Minibinder mutations against dihydrofolate reductase

The target is dihydrofolate reductase from Verrucomicrobiota: MITIVAMTPSRVIGYRNAIPWRLPEDLRWFKQTTLGHPVLMGRKTFESLGKPLRGRANLVVSRTFSFDGVEMIPSLARFEPGRYEREVFVIGGAEIYRALLARCRQLLVTHIKAEYPGDAFFPAYEHLFRPTEEICDAGEFRIVRYERVEKMPQAEKCRK

The starting minibinder is: MVNYQKMSNEELLEAIEDKLRKGEFARAHLLYYLLIERDPSAKEKVKKLLEKYAKLNGEDPKVIVESYKIFEEMVKILN

All structures and binding effects described here are computed predictions, and none has been measured.

The first candidate changes the binder's arginine 27 to leucine and leucine 30 to phenylalanine. Arg27 forms a salt bridge with target Glu47, touches Phe65 and lies near the like-charged Arg43, while Leu30 rests against target Glu47, Gly50, Phe65 and Phe67. The candidate is predicted to bind more weakly than the parent, meaning the best design so far. The salt bridge disappears, and Phe30 trades target Phe65 for Phe46. A sizeable nonpolar residue at 27 may suit its charged neighbours poorly, though either mutation could be responsible.

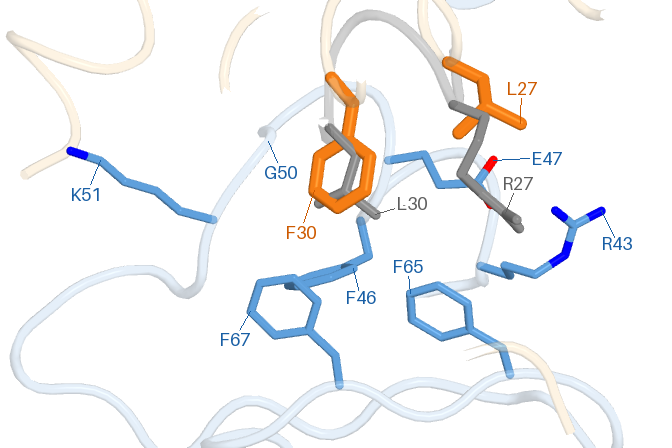
Arginine 27 to leucine and leucine 30 to phenylalanine near target Arg43, Glu47 and Phe67, with old side chains gray, new ones orange and target residues blue. Throughout, dashed lines are the polar contacts of just the one model drawn; the text goes by what most predictions agree on, which may be fewer bonds.

The next candidate changes arginine 27 to methionine and tyrosine 68 to phenylalanine. Arg27 pairs with target Glu47, whereas Tyr68 has no stable contact. Predicted binding is weaker. Met27 still touches Glu47 but cannot match its charge, and Phe68 stays unengaged, which again suggests a greasy side chain in polar surroundings.

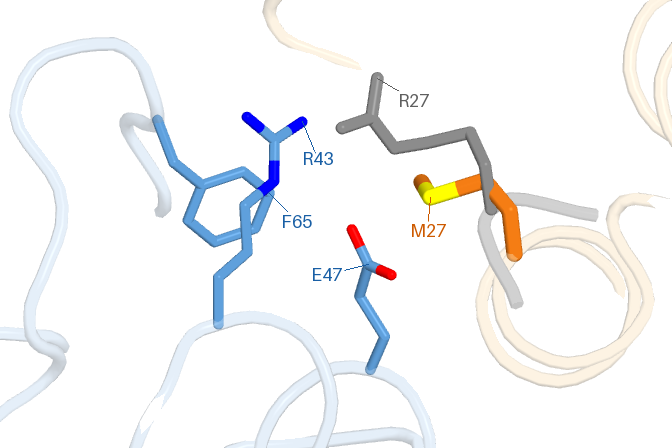
Arginine 27 to methionine, with target Arg43, Glu47 and Phe65.

Tyrosine 33 to aspartate comes with leucine 78 to alanine. Tyr33 lies on target Gly50, and Leu78 nestles among target Leu27, Phe30 and Leu53. This candidate is predicted to bind far more weakly. Its placement on the target is too uncertain to read contacts from. Emptying a hydrophobic pocket and adding a charge beside the target's backbone are both plausible costs.

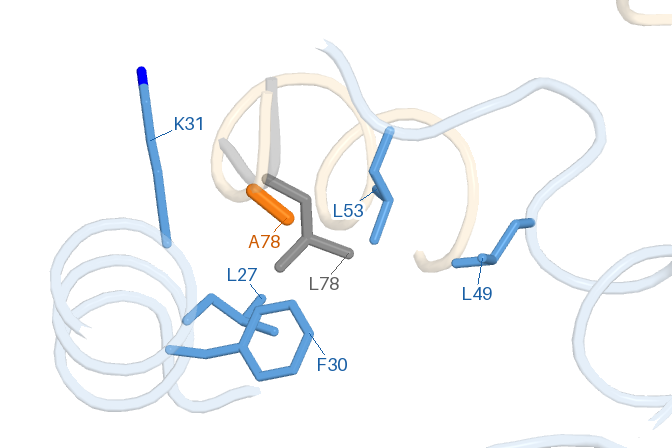
Leucine 78 to alanine, with target Leu27, Phe30 and Leu53.

Alanine 26 to glycine is paired with tyrosine 33 to histidine. Ala26 grazes target Glu47, and Tyr33 covers target Gly50. The pair is predicted to bind far more tightly and becomes the parent. Both positions keep their contacts, while binder Met1 gains target Phe65 and Ser66, and binder Val2 forms a backbone hydrogen bond with Ser66. Smaller residues may let the helix settle better, but their separate contributions are unknown.

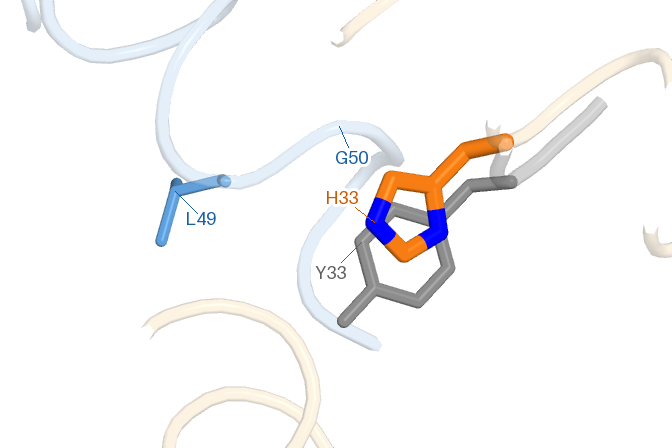
Tyrosine 33 to histidine, with target Leu49 and Gly50.

On this parent, the mutations are glutamine 5 to leucine and glutamate 37 to arginine. Gln5 touches target Phe67 and Asp68 and hydrogen-bonds to the Asp68 backbone, while Glu37 only brushes target Lys51. Modelled binding is much weaker. Leu5 hardly reaches Asp68, Arg37 finds no lasting partner, and binder Val2 loses its backbone bond. Leucine's lack of a polar tip probably loosens the binder's N-terminal loop.

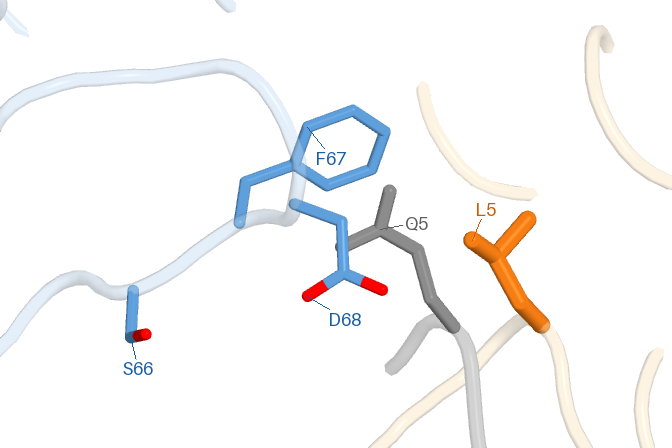
Glutamine 5 to leucine, with target Ser66, Phe67 and Asp68.

Another candidate carries valine 2 to leucine and phenylalanine 71 to glutamine. Val2 bonds backbone to backbone with target Ser66, and Phe71 lies against target Asn17, Ala18 and Ser48. It is predicted to bind more weakly. Leu2 disengages, while Gln71 keeps Ala18 and hydrogen-bonds to the Asn17 and Ser48 backbones. These bonds compete with water and may not repay the loss of the aromatic ring.

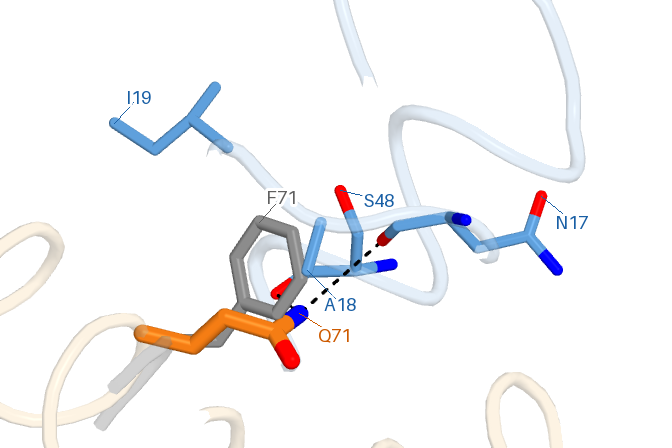
Phenylalanine 71 to glutamine, with target Asn17, Ala18 and Ser48.

Arginine 27 to phenylalanine is combined with leucine 34 to tryptophan. Arg27 meets target Glu47 and Phe65, and Leu34 leans on target Phe67. The prediction is for far weaker binding. Phe27 stays against Glu47 without a salt bridge and loses Phe65, while Trp34 keeps Phe67. Either large ring may fit this face poorly.

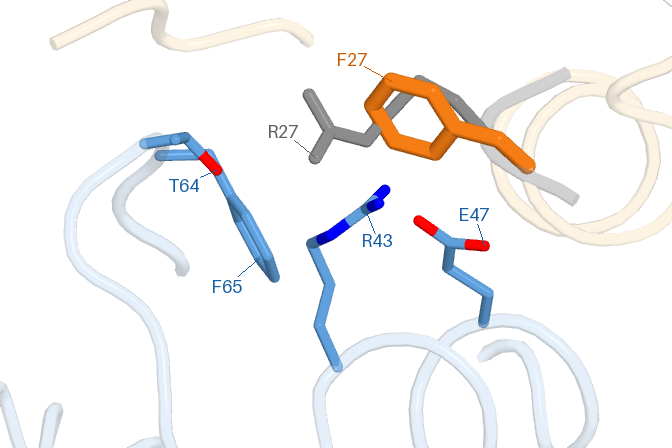
Arginine 27 to phenylalanine, with target Arg43, Glu47 and Phe65.

Next come methionine 1 to glycine and methionine 74 to serine. Met1 contacts target Phe65 and Ser66, and Met74 contacts target Ile19 and Leu27. Predicted binding is about the same, and the parent stays. Gly1 makes no lasting contact, Ser74 only skims Leu27, and binder Val2 loses its backbone bond. Neither methionine nor that bond therefore seems essential.

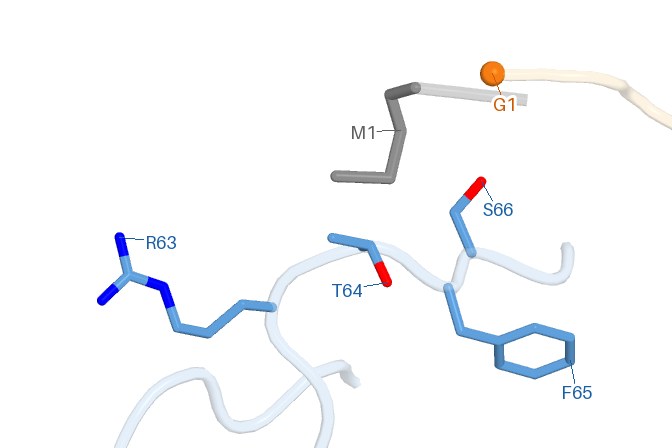
Methionine 1 to glycine, with target Arg63, Thr64, Phe65 and Ser66.

Leucine 34 to isoleucine accompanies glutamate 66 to aspartate. Leu34 touches target Phe67, and Glu66 forms a salt bridge with target Arg22. This candidate is predicted to bind more tightly, and both mutations are carried forward. Ile34 keeps Phe67, the shorter Asp66 loses the bridge, and binder Met1 gains target Arg63. These contacts do not clearly explain the improvement.

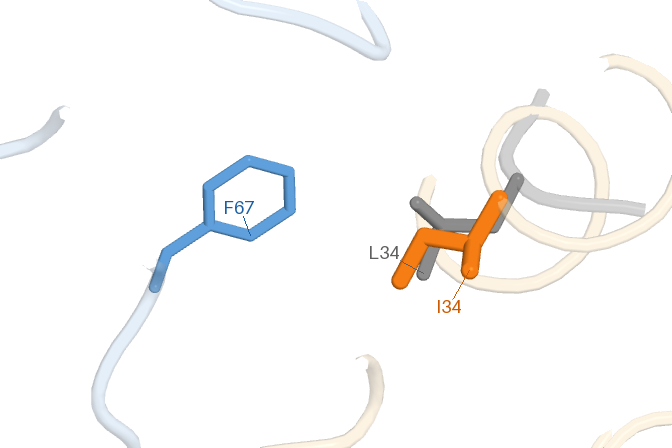
Leucine 34 to isoleucine, with target Phe67.

The following candidate has methionine 1 to arginine and arginine 27 to alanine. Met1 lies along target Arg63, Phe65 and Ser66, while Arg27 bridges to target Glu47 and here also hydrogen-bonds to Thr64. Computed binding is essentially unchanged, so neither mutation is kept. Arg1 bonds to the Arg63 backbone, binder Val2 bonds to that of Thr64, and Ala27 scarcely meets Glu47. Either the new bonds offset the lost bridge, or a small residue at 27 is easier to accommodate than a bulky nonpolar one.

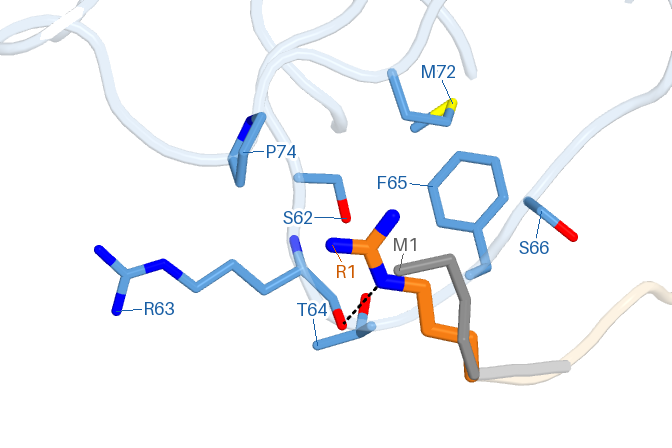
Methionine 1 to arginine, with target Arg63, Thr64, Phe65 and Ser66.

Isoleucine 64 to glutamate is tried with methionine 74 to arginine. Ile64 has no regular partner, and Met74 sits against target Ile19 and Leu27. The result is predicted to bind much more weakly. Arg74 keeps those contacts and adds hydrogen bonds to the target backbone at Ile19 and Trp21, while Glu64 remains unengaged. Burying a charge at 74 may cost more than the bonds return, or Glu64 may unsettle the binder's own fold.

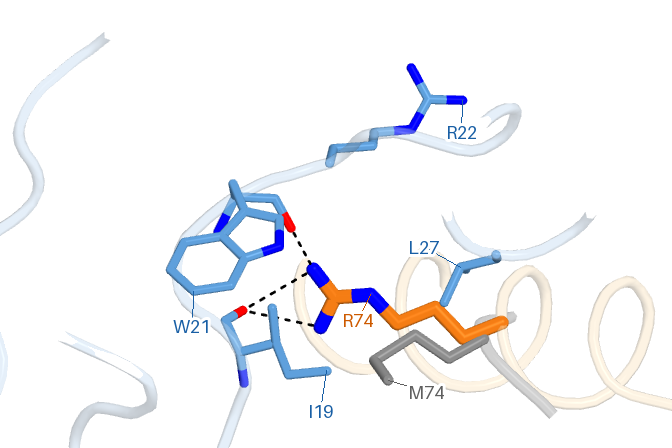
Methionine 74 to arginine, with target Ile19, Trp21 and Leu27.

Glutamine 5 to tyrosine comes with histidine 33 to glutamine. Gln5 bonds to the backbone of target Asp68 beside Phe67, and His33 rests on target Gly50. Binding is expected to be weaker. Both new residues touch the same neighbours, but the hydrogen bond at position 5 is gone, as are those from binder Val2 and Asn3. Tyrosine apparently cannot reproduce glutamine's bonding geometry, although Gln33 may share the cost.

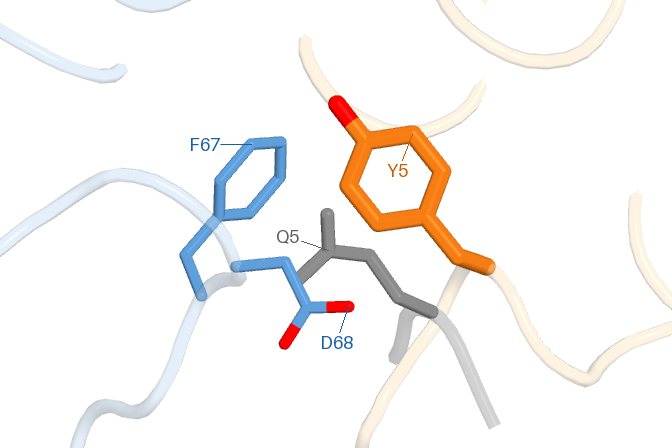
Glutamine 5 to tyrosine, with target Phe67 and Asp68.

Glutamate 59 to tyrosine and isoleucine 70 to glycine replace residues with no persistent target contact. Predicted binding stays about level, and the parent is retained. Tyr59 remains free of the target and Gly70 just grazes target Arg22, consistent with both positions being peripheral.

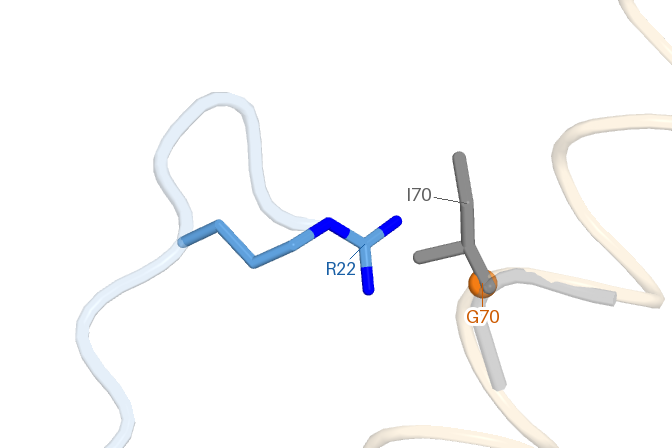
Isoleucine 70 to glycine, with target Arg22.

Isoleucine 34 to alanine is joined by isoleucine 77 to phenylalanine. Ile34 meets target Phe67, and Ile77 fits against target Pro24, Leu27 and Arg28. The candidate is predicted to bind far more weakly. Ala34 no longer reaches Phe67, and Phe77 loses Pro24 while gaining a hydrogen bond from its backbone to target Lys31. Too little bulk at 34, too much at 77, or both could spoil the fit.

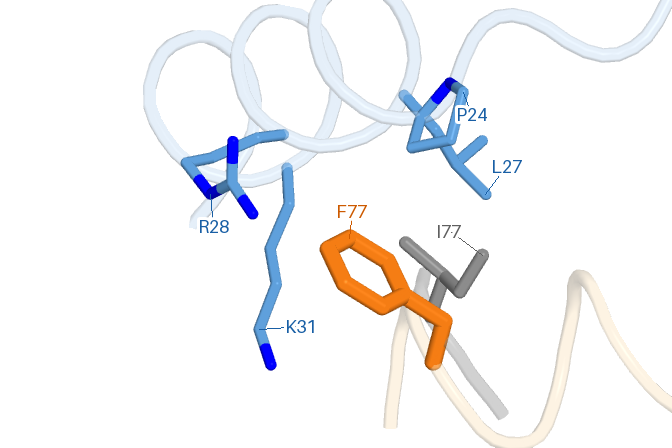
Isoleucine 77 to phenylalanine, with target Pro24, Leu27, Arg28 and Lys31.

Asparagine 3 to arginine is paired with phenylalanine 71 to glutamine. Asn3 hydrogen-bonds to target Asp68, and Phe71 covers target Asn17, Ala18 and Ser48. Weaker binding is predicted. Arg3 fails to pair with Asp68 despite its opposite charge, and Gln71 keeps Ala18 and bonds to the Ser48 backbone but loses Asn17. This repeat suggests a preference for the ring at 71 without isolating it.

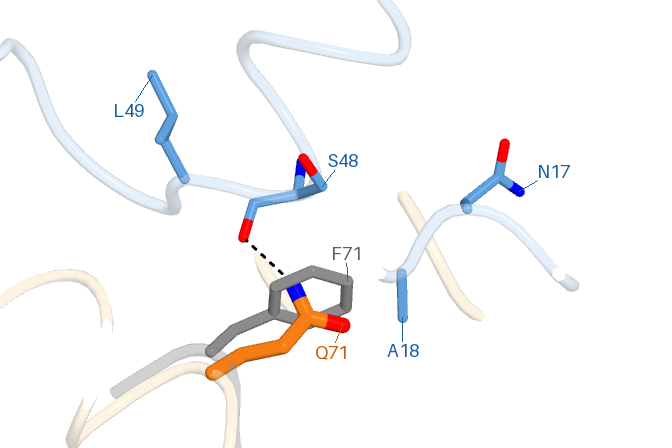
Phenylalanine 71 to glutamine, with target Asn17, Ala18, Ser48 and Leu49.

Valine 2 to tyrosine is combined with glutamine 5 to valine. Val2 and Gln5 hydrogen-bond to the target backbone at Ser66 and Asp68, respectively. This candidate is predicted to bind much more weakly. Tyr2 makes only glancing contact with target Ser66 and Phe67, Val5 disengages, and binder Asn3 loses Asp68. The likely cause is that the N-terminal loop has lost its polar anchoring.

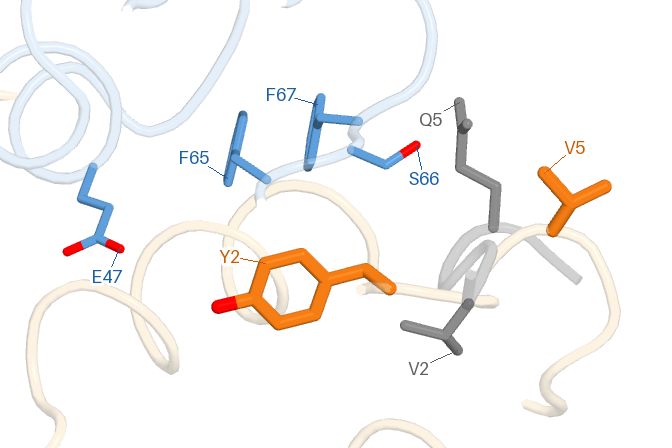
Valine 2 to tyrosine and glutamine 5 to valine, with the old binder overlaid on the new pose near target Phe65, Ser66 and Phe67.

The best design overall carries alanine 26 to glycine, tyrosine 33 to histidine, leucine 34 to isoleucine and glutamate 66 to aspartate. It is predicted to bind far more tightly than the starting design, with a confidently modelled interface.

Its sequence is: MVNYQKMSNEELLEAIEDKLRKGEFGRAHLLYHILIERDPSAKEKVKKLLEKYAKLNGEDPKVIVDSYKIFEEMVKILN

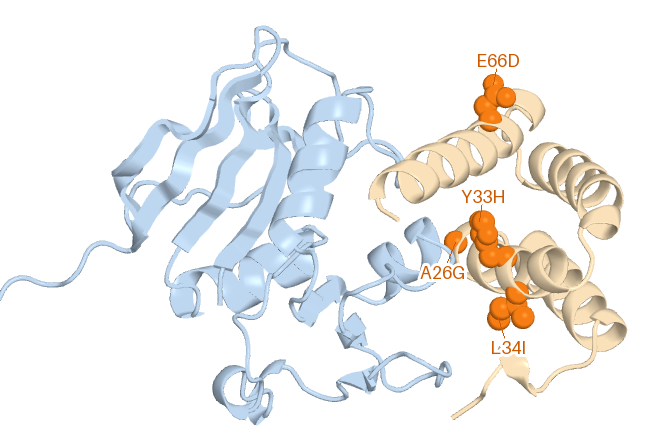
The whole final complex, with the target pale blue, the binder pale orange and side chains that differ from the start as orange spheres.

The predictions favor a binder that holds this target with its N-terminal loop and its second and fourth helices, although paired mutations make each single-position preference an inference. In the loop, they favor the amides Asn3 and especially Gln5, hydrogen-bonded to target Asp68, while position 1 is tolerant. In the second helix, they favor Gly26 together with His33, and the medium aliphatic residues Leu30 and Ile34 against target Phe67. Binder Arg27 suits target Glu47, though alanine is tolerated alongside Arg1.

In the fourth helix, the favored design is largely hydrophobic, with Phe71 on target Asn17, Ala18 and Ser48, Ile77 on target Pro24, Leu27 and Arg28, and Leu78 among target Leu27, Phe30 and Leu53. Binder His29, Glu73, Val75 and Asn79 also make contacts but are untested. The predictions argue against replacing Gln5, placing bulky nonpolar residues at 27, greatly resizing 34, 77 or 78, and putting glutamine at 71 or arginine at 74, even where these add hydrogen bonds.